Interviewer: The target is a bacterial DUF3368 domain-containing protein: MNKRTVINAGPLVALSLLERLDLLPALFREFWIPAPVYAEVIIAGLGRPGAADLSAPQWVAHIRQGPEPDPLLVAELDPGEASVIALARTLLPCTVIIDERRGRRIAHQIYGLPVKGTAGLLAEARRRGLVGDLRPMLYQLKAAGYFLADSVIDAACEAAEDPD

The starting design is a 92-residue minibinder: GVLPIGEDVIGVLVRQDNQVTLLIIVPKLDKEIRKNIKKVAKEFFKIGKKLAKELEKELGVKAKVKQKVYKKKDGLAIIITINLSKKKKKKR

In silico complex, binder last:
Amino acid sequence: MNKRTVINAGPLVALSLLERLDLLPALFREFWIPAPVYAEVIIAGLGRPGAADLSAPQWVAHIRQGPEPDPLLVAELDPGEASVIALARTLLPCTVIIDERRGRRIAHQIYGLPVKGTAGLLAEARRRGLVGDLRPMLYQLKAAGYFLADSVIDAACEAAEDPD
Amino acid sequence: GVLPIGEDVIGVLVRQDNQVTLLIIVPKLDKEIRKNIKKVAKEFFKIGKKLAKELEKELGVKAKVKQKVYKKKDGLAIIITINLSKKKKKKR
């Protein structure tokens, strides 16, 4: 169980769409939203349900700016993902929550950071009894335009039922 | 002060340890702001410097101000970071 995490825009939007931002403080002792990620979500979410909730003081308090990302991060990833990895490296041990495949690979294989996706986050929440059935939740995200491969949904549901 | 960037500007000010972050978000750039991003960013940097001066005075610290500007789709984010550190000891 990781006590610290840094979350990217995609997973943050997903939790906002599900109206389950509360899972972040429930699952982690410490979580951070990089300033570029927060801005990205606010800009993308103008006029969307749920995104406005991120302006509440309890979420704003979790905004943090990290150091300048390494040139590799700037070259290979968008500013949000680059900022997630850069910030997480100052907070070790720290899990990063990233859904995008390239960002996940770079975080894990190059920087040695533990990585979870949105589906994995929700599977952990399910194992802890914080959420109900995952499949309806994950299809709700898919219906809202959030990309989730069926294999990822199946794997998350299987992981949530594992008594580990 | 008021900046000529519209009424949909979102300002966020947070402090984490020795870092103060002023985050200015313009969700939807209009044509005039888009042509004047450099000028708008410069004005917000001045605001950041004024805030840094007040923090130095109030807290008895040194402050370094940095700015990053991000253009995202039709929006703009200006991130001003004020890093606080202890003043150096003065020789007598």
């Amino acid at each position: 169980m990781n006590k610290r995490t840094v979350i990217n825009a995609g997973p943050l939007v997903a939790l906002s769409l599900l109206e389950r931002l509360d899972l972040l403080p429930a699952l982690f002792r410490e979580f951070w939203i990089p300033a570029p990620v927060y801005a990205e979500v606010i800009i993308a979410g103008l006029g969307r349900p749920g995104a406005a909730d991120l302006s509440a003081p309890q979420w704003v308090a979790h905004i943090r700016q990290g150091p300048e990302p390494d040139p590799l991060l700037v070259a290979e990833l968008d500013p949000g993902e680059a900022s997630v990895i850069a910030l997480a490296r100052t907070l070790l041990p720290c899990t990063v929550i990233i859904d995008e495949r390239r960002g996940r690979r770079i975080a894990h294989q190059i920087y040695g950071l533990p990585v979870k996706g949105t589906a994995g986050l929700l599977a952990e929440a399910r194992r802890r009894g914080l959420v109900g059935d995952l499949r309806p939740m994950l299809y709700q995200l898919k219906a809202a335009g959030y990309f989730l491969a069926d294999s990822v949904i199946d794997a998350a549901c299987e992981a949530a039922e594992d008594p580990d | 002060g008021v900046l000529p960037i519209g009424e949909d500007v979102i300002g966020v000010l947070v402090r984490q340890d020795n870092q103060v972050t002023l985050l200015i978000i313009v969700p939807k750039l209009d044509k005039e702001i888009r042509k004047n991003i450099k000028k708008v960013a410069k004005e917000f940097f001045k605001i950041g410097k004024k805030l840094a001066k007040e923090l130095e005075k109030e807290l008895g610290v040194k402050a370094k101000v940095k700015q990053k500007v991000y253009k995202k789709k039709d929006g703009l984010a200006i991130i001003i970071t004020i890093n606080l550190s202890k003043k150096k000891k003065k020789k007598r």

Where do they meet?

Designer: The binder's strands lie across a largely nonpolar target surface that includes helical residues Ala35, Pro36, Tyr38, Ala39, Ile42 and Ile43. Nearby are the target's Trp32, Val60 and a loop carrying Ile63, Arg64, Gln65 and Glu68. All structures and outcomes here are computed, not measured. Each trial makes replacements in the parent, the best binder so far.

Interviewer: The first trial pairs V26E with A77S. Binder Val26 grazes target Ile43, and Ala77 grazes target Ala39. Is this a gain-of-binding variant?

Designer: No, it is predicted to lose binding. Glu26 has no stable target contact, while Ser77 still grazes Ala39. Added polarity beside a nonpolar patch may be unfavorable, but neither replacement is isolated.

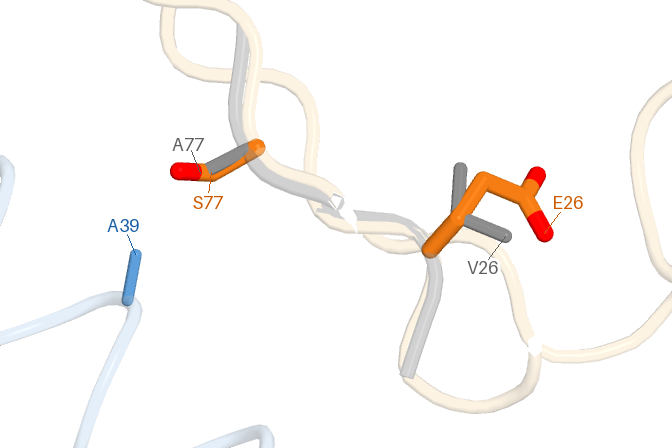
A77S and V26E by target Ala39, with old side chains gray, new ones orange and target residues blue. Each close-up shows one of several predicted models, with close polar atoms joined by dashes; the text counts only contacts that most of the models share.

Interviewer: Binder Ile79 rests against target Ala35, Pro36 and Gln65. Is I79M affinity-enhancing or affinity-reducing?

Designer: It is expected to be reducing. Met79 keeps only Gln65, and binder Gln16 trades its original contacts for a hydrogen bond to that residue's backbone. Branched isoleucine probably fits against the helix better than flexible methionine.

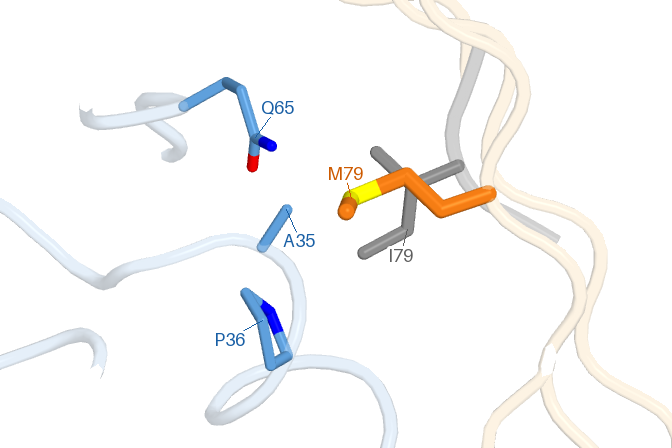
I79M with target Ala35, Pro36 and Gln65.

Interviewer: Binder Gln19 hydrogen-bonds to the target's Gln65 backbone, Leu23 meets target Tyr38, and Tyr70 lies on target Pro36 and Pro79. Do Q19M, L23I and Y70D weaken or strengthen the grip?

Designer: Neither, the modelled grip is essentially unchanged. Met19 touches Gln65 without the bond, Ile23 shifts to target Ala35, and Asp70 only brushes Pro79. New contacts, including binder Val12 against Tyr38, may compensate.

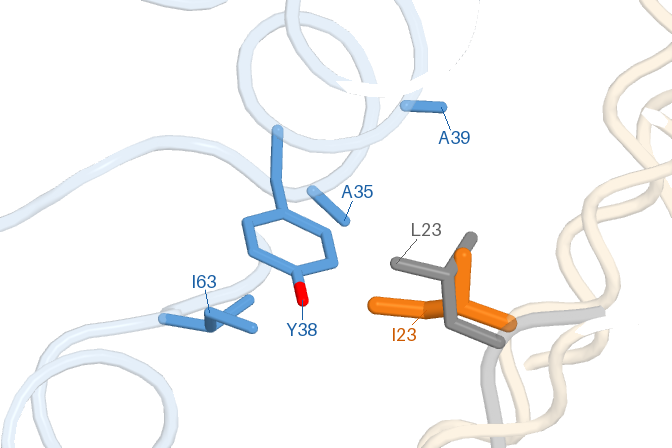
L23I with target Ala35, Tyr38, Ala39 and Ile63.

Interviewer: Does binding get worse or better with A77L, at the binder alanine that skims target Ala39?

Designer: Much worse, most likely. No reliable complex is predicted. That light contact probably marks a tight space, where leucine would hold the binder's sheet off the target helix.

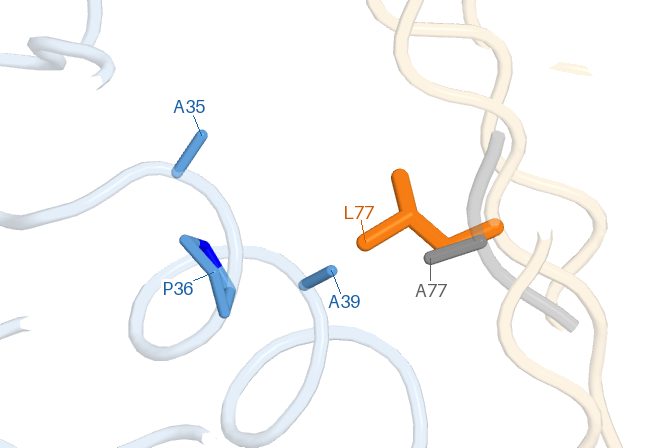
A77L with target Ala35, Pro36 and Ala39.

Interviewer: Binder Val12 lightly touches target Tyr38, Val60 and Ile63, Leu23 meets Tyr38, and Gly75 brushes target Ile43. Do V12L, L23I and G75M enhance binding?

Designer: No, predicted binding drops sharply, and the binder's placement is uncertain. L23I was tolerated in other company, so added bulk at 12 or 75 is the likelier problem.

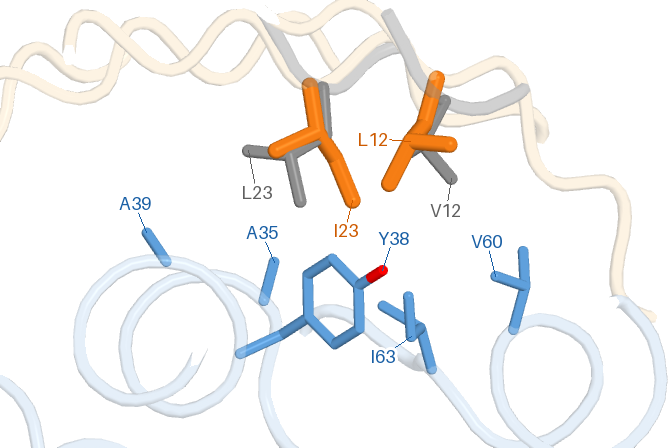
L23I and V12L with target Ala35, Tyr38, Ala39, Val60 and Ile63.

Interviewer: Binder Ile10 skims target Ile42, Leu23 contacts target Tyr38, and Lys72 forms a salt bridge with target Glu40. Should I10S, L23F and K72A count as a gain?

Designer: No, a large loss is predicted, with no dependable arrangement of the chains. Phenylalanine may crowd the interface while the other two remove contacts, but their effects cannot be separated.

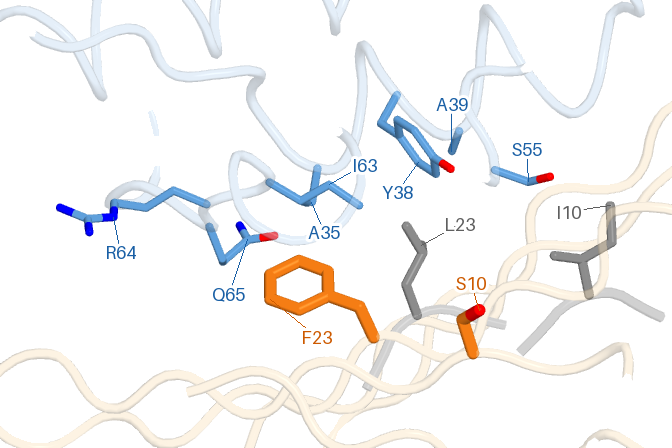
L23F and I10S with target residues including Ala35, Tyr38, Ala39 and Ile63.

Interviewer: Binder Gln16 lies against target Trp32 and hydrogen-bonds to the target backbone at Ala61 and Ile63. Would Q16V raise or lower affinity?

Designer: It is expected to do neither. Val16 loses the bonds but contacts Trp32 and target Arg64. Those bonds seem dispensable, perhaps because water can satisfy the same backbone groups.

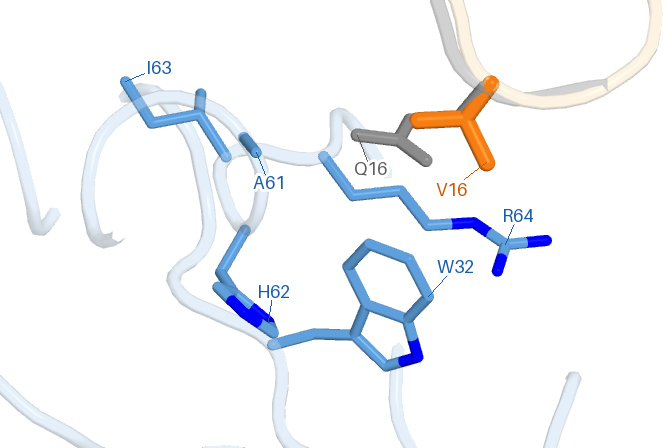
Q16V with target Trp32 and Ala61 through Arg64.

Interviewer: Q16S changes that same glutamine, alongside P27T and K89E. Binder Pro27 sits against target Leu46, and Lys89 has no lasting contact. Is the grip weaker or stronger?

Designer: About the same, in the prediction. Ser16 hydrogen-bonds to target Arg64, binder Asp17 loses its salt bridge there, Thr27 keeps Leu46, and Glu89 stays clear. One polar interaction may simply substitute for another.

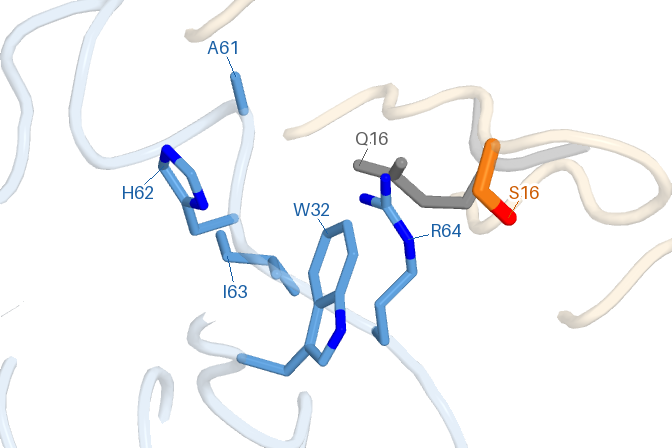
Q16S with target Trp32 and Ala61 through Arg64.

Interviewer: Binder Val26 only just reaches target Ile43. Is binding worse or better with V26F?

Designer: Most likely neither. Phe26 makes the same faint contact. Strand side chains alternate direction, so with binder Ile25 facing the target, this one probably points away.

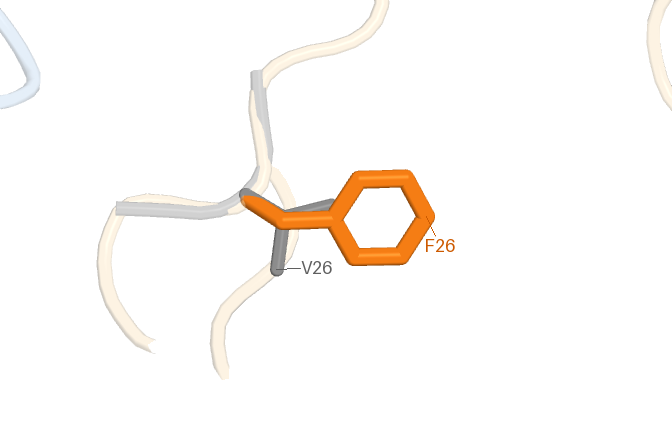
V26F, with no target residue close enough to draw.

Interviewer: Does Q19I enhance binding? The binder's glutamine leans on target Gln65 and bonds to its backbone.

Designer: Yes, it enhances predicted binding and becomes the parent. Yet Ile19 hardly touches Gln65, and binder Lys72 loses its salt bridge to target Glu40. The contacts do not explain the gain.

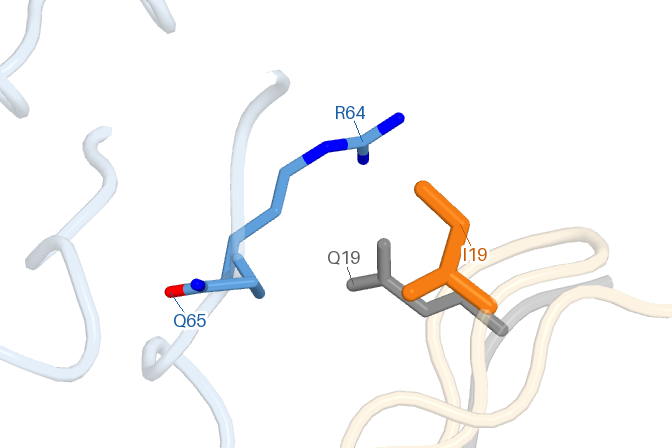
Q19I with target Arg64 and Gln65.

Interviewer: Binder Tyr70 covers target Pro36 and Pro79, while Gly75 and Leu76 brush target Ile43. Do Y70W, G75Q and L76Q make a gain-of-binding variant?

Designer: No, predicted binding falls steeply, leaving no trustworthy complex. Both variants that enlarge Gly75 fare this way, suggesting the loop needs glycine's size or flexibility, though each has other replacements.

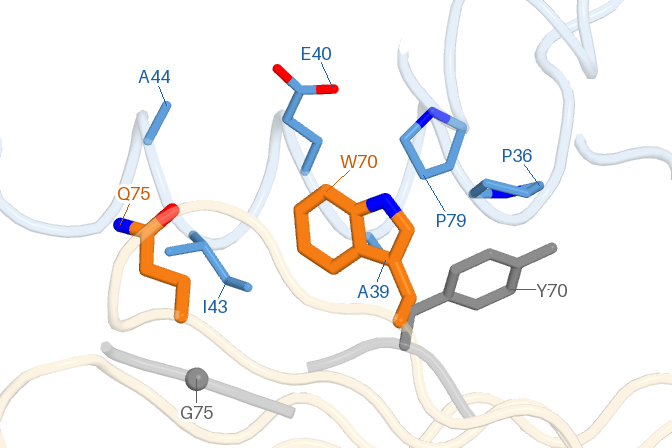
Y70W and G75Q with target residues including Pro36, Glu40, Ile43 and Pro79.

Interviewer: Binder Pro27 nestles against target Leu46. Is P27A enhancing or reducing?

Designer: It is expected to reduce affinity. Ala27 still meets Leu46, but binder Gln16 loses its hold on target Trp32, Ala61 and Ile63. Similar losses were tolerated earlier, so the cause is unclear. Alanine may offer less surface than proline or threonine.

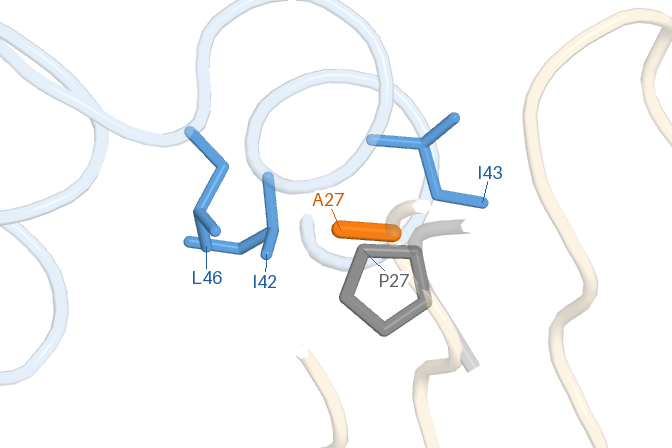
P27A with target Ile42, Ile43 and Leu46.

Interviewer: Binder Asn18 and Lys66 make no consistent target contact, and Lys72 now rests on target Ile43. Do N18D, K66R and K72F weaken or strengthen the grip?

Designer: They are predicted to strengthen it, and all three enter the parent. Phe72 lies on target Glu40 and Ile43, Arg66 skims target Gly66, Pro67 and Glu68, and Asp18 stays clear. The ring plausibly buries more helix surface, though it is not tested alone.

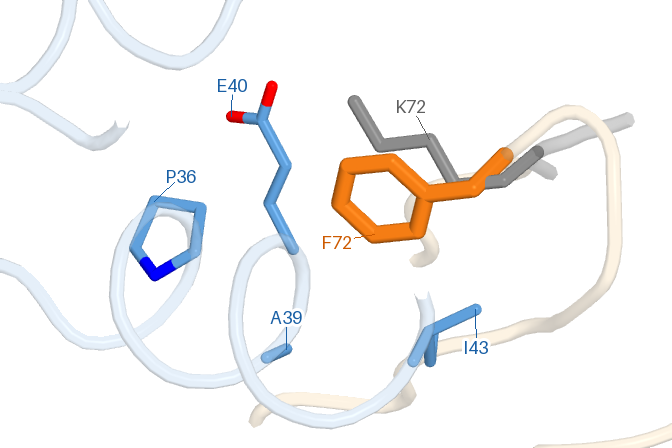
K72F with target Pro36, Ala39, Glu40 and Ile43.

Interviewer: F72S removes that ring from target Glu40 and Ile43, and I79D replaces the isoleucine against target Ala35, Pro36 and Gln65. Worse or better?

Designer: Worse, most likely. Ser72 scarcely reaches Ile43, and Asp79 hydrogen-bonds to Gln65 but leaves the helix. One new bond there probably cannot repay the lost nonpolar packing at two positions.

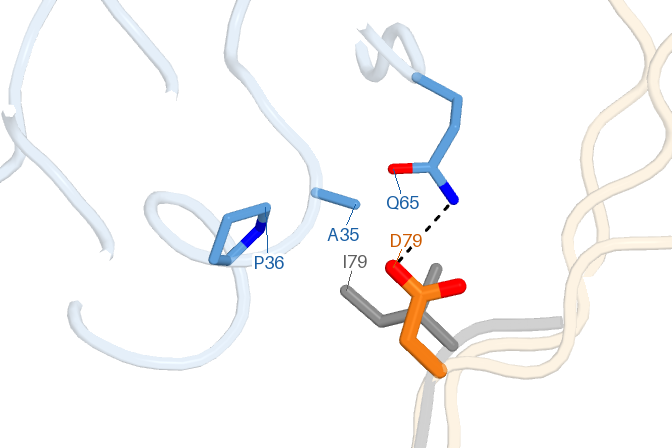
I79D with target Ala35, Pro36 and Gln65.

Interviewer: Binder Leu23 meets target Tyr38, Ile25 spans target Tyr38, Ala39, Ile42 and Ile43, and Val26 grazes Ile43. Do L23M, I25N and V26R enhance binding?

Designer: No, they greatly reduce predicted binding. Met23 adds target Ala35, Ala39 and Ile63, and Arg26 still grazes Ile43, but Asn25 retains only Ala39. A polar amide in this hydrophobic patch is the main suspect.

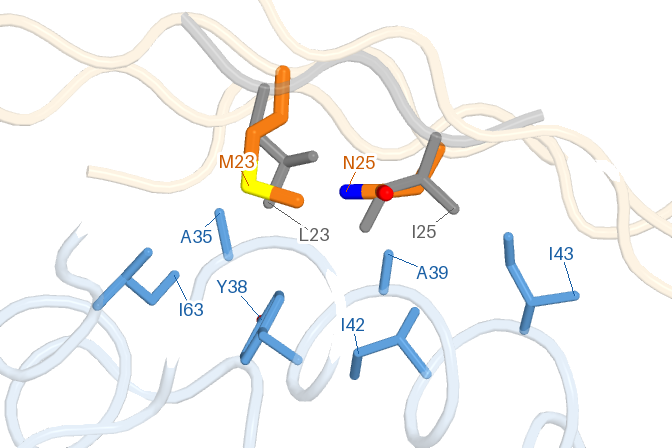
I25N and L23M with target Ala35, Tyr38, Ala39, Ile42, Ile43 and Ile63.

Interviewer: I25V shortens that same isoleucine, and V12T changes the valine skimming target Tyr38, Val60 and Ile63. Is that a gain?

Designer: No, the prediction is a loss. Val25 keeps target Ala39 and Ile43 but misses Tyr38 and Ile42, and Thr12 also leaves Tyr38. The patch seems to need isoleucine's full reach, although threonine's hydroxyl may contribute.

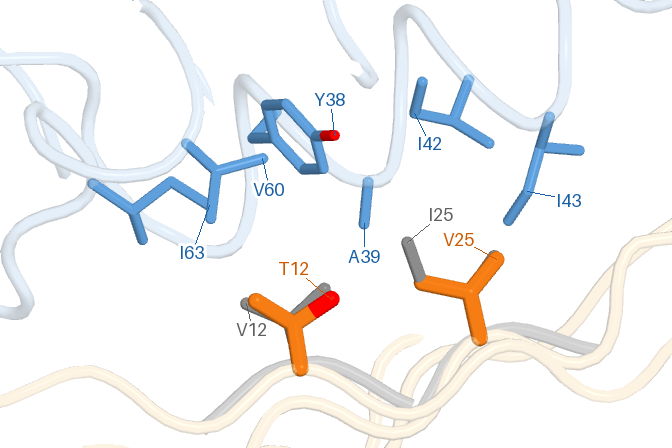
I25V and V12T with target Tyr38, Ala39, Ile42, Ile43, Val60 and Ile63.

Interviewer: Binder Ile19 makes slight contact with target Gln65, and Lys49, in a binder helix, has no steady target contact. Are I19Q and K49L enhancing or reducing?

Designer: They are expected to be enhancing, and both are kept. Gln19 regains its Gln65 backbone bond and touches target Arg64. That arginine also hydrogen-bonds to binder Gln16 and forms a salt bridge with Asp18 instead of Asp17. Leu49 stays off the interface. Since Q19I improved an earlier parent, the gain may reflect this new polar network, an indirect effect of Leu49, or both.

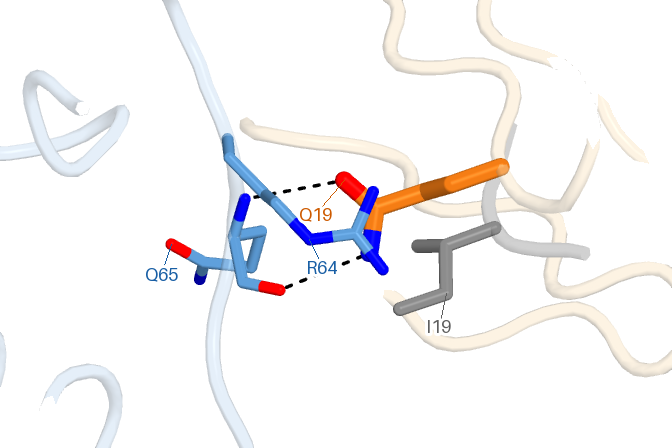
I19Q with target Arg64 and Gln65.

Interviewer: Which design is best overall?

Designer: That one, with N18D, K49L, K66R and K72F, and position 19 back to glutamine. Its interface is confidently modelled, and its predicted binding is far better than the start's: GVLPIGEDVIGVLVRQDDQVTLLIIVPKLDKEIRKNIKKVAKEFFKIGLKLAKELEKELGVKAKVRQKVYKFKDGLAIIITINLSKKKKKKR

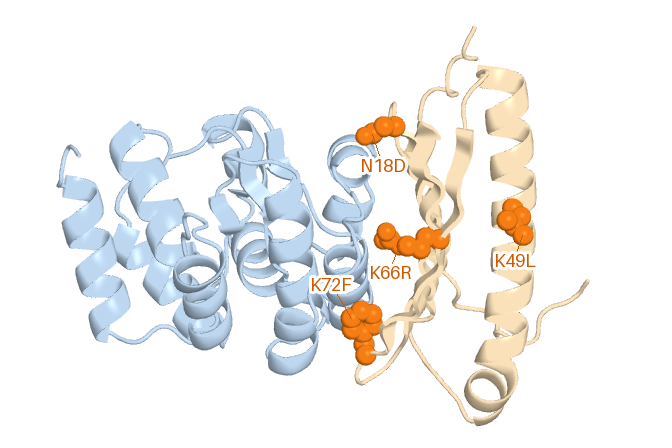
The final complex, target pale blue and binder pale orange, with side chains that differ from the start as orange spheres.

Interviewer: What does this target want from a binder?

Designer: The predictions favor closely fitted nonpolar side chains over its helix. That means binder Ile25 across target Tyr38, Ala39, Ile42 and Ile43, Ile79 on target Ala35 and Pro36, and probably Phe72 over target Ala39, Glu40 and Ile43. Binder Pro27 covers target Leu46, and a small alanine suits position 77.

Polar partners fit along the target's loop, with binder Gln16, Asp18 and Gln19 around Arg64 and Gln65, Arg66 at the Gly66 backbone, and Lys68 opposite Glu68. Positions 16 and 19 also accept nonpolar residues.

The predictions disfavor bulk at binder position 77, methionine at 79 and alanine at 27. On evidence from combined replacements, they also argue against enlarging Gly75, shortening Ile25, or putting polar side chains at 25 or 79.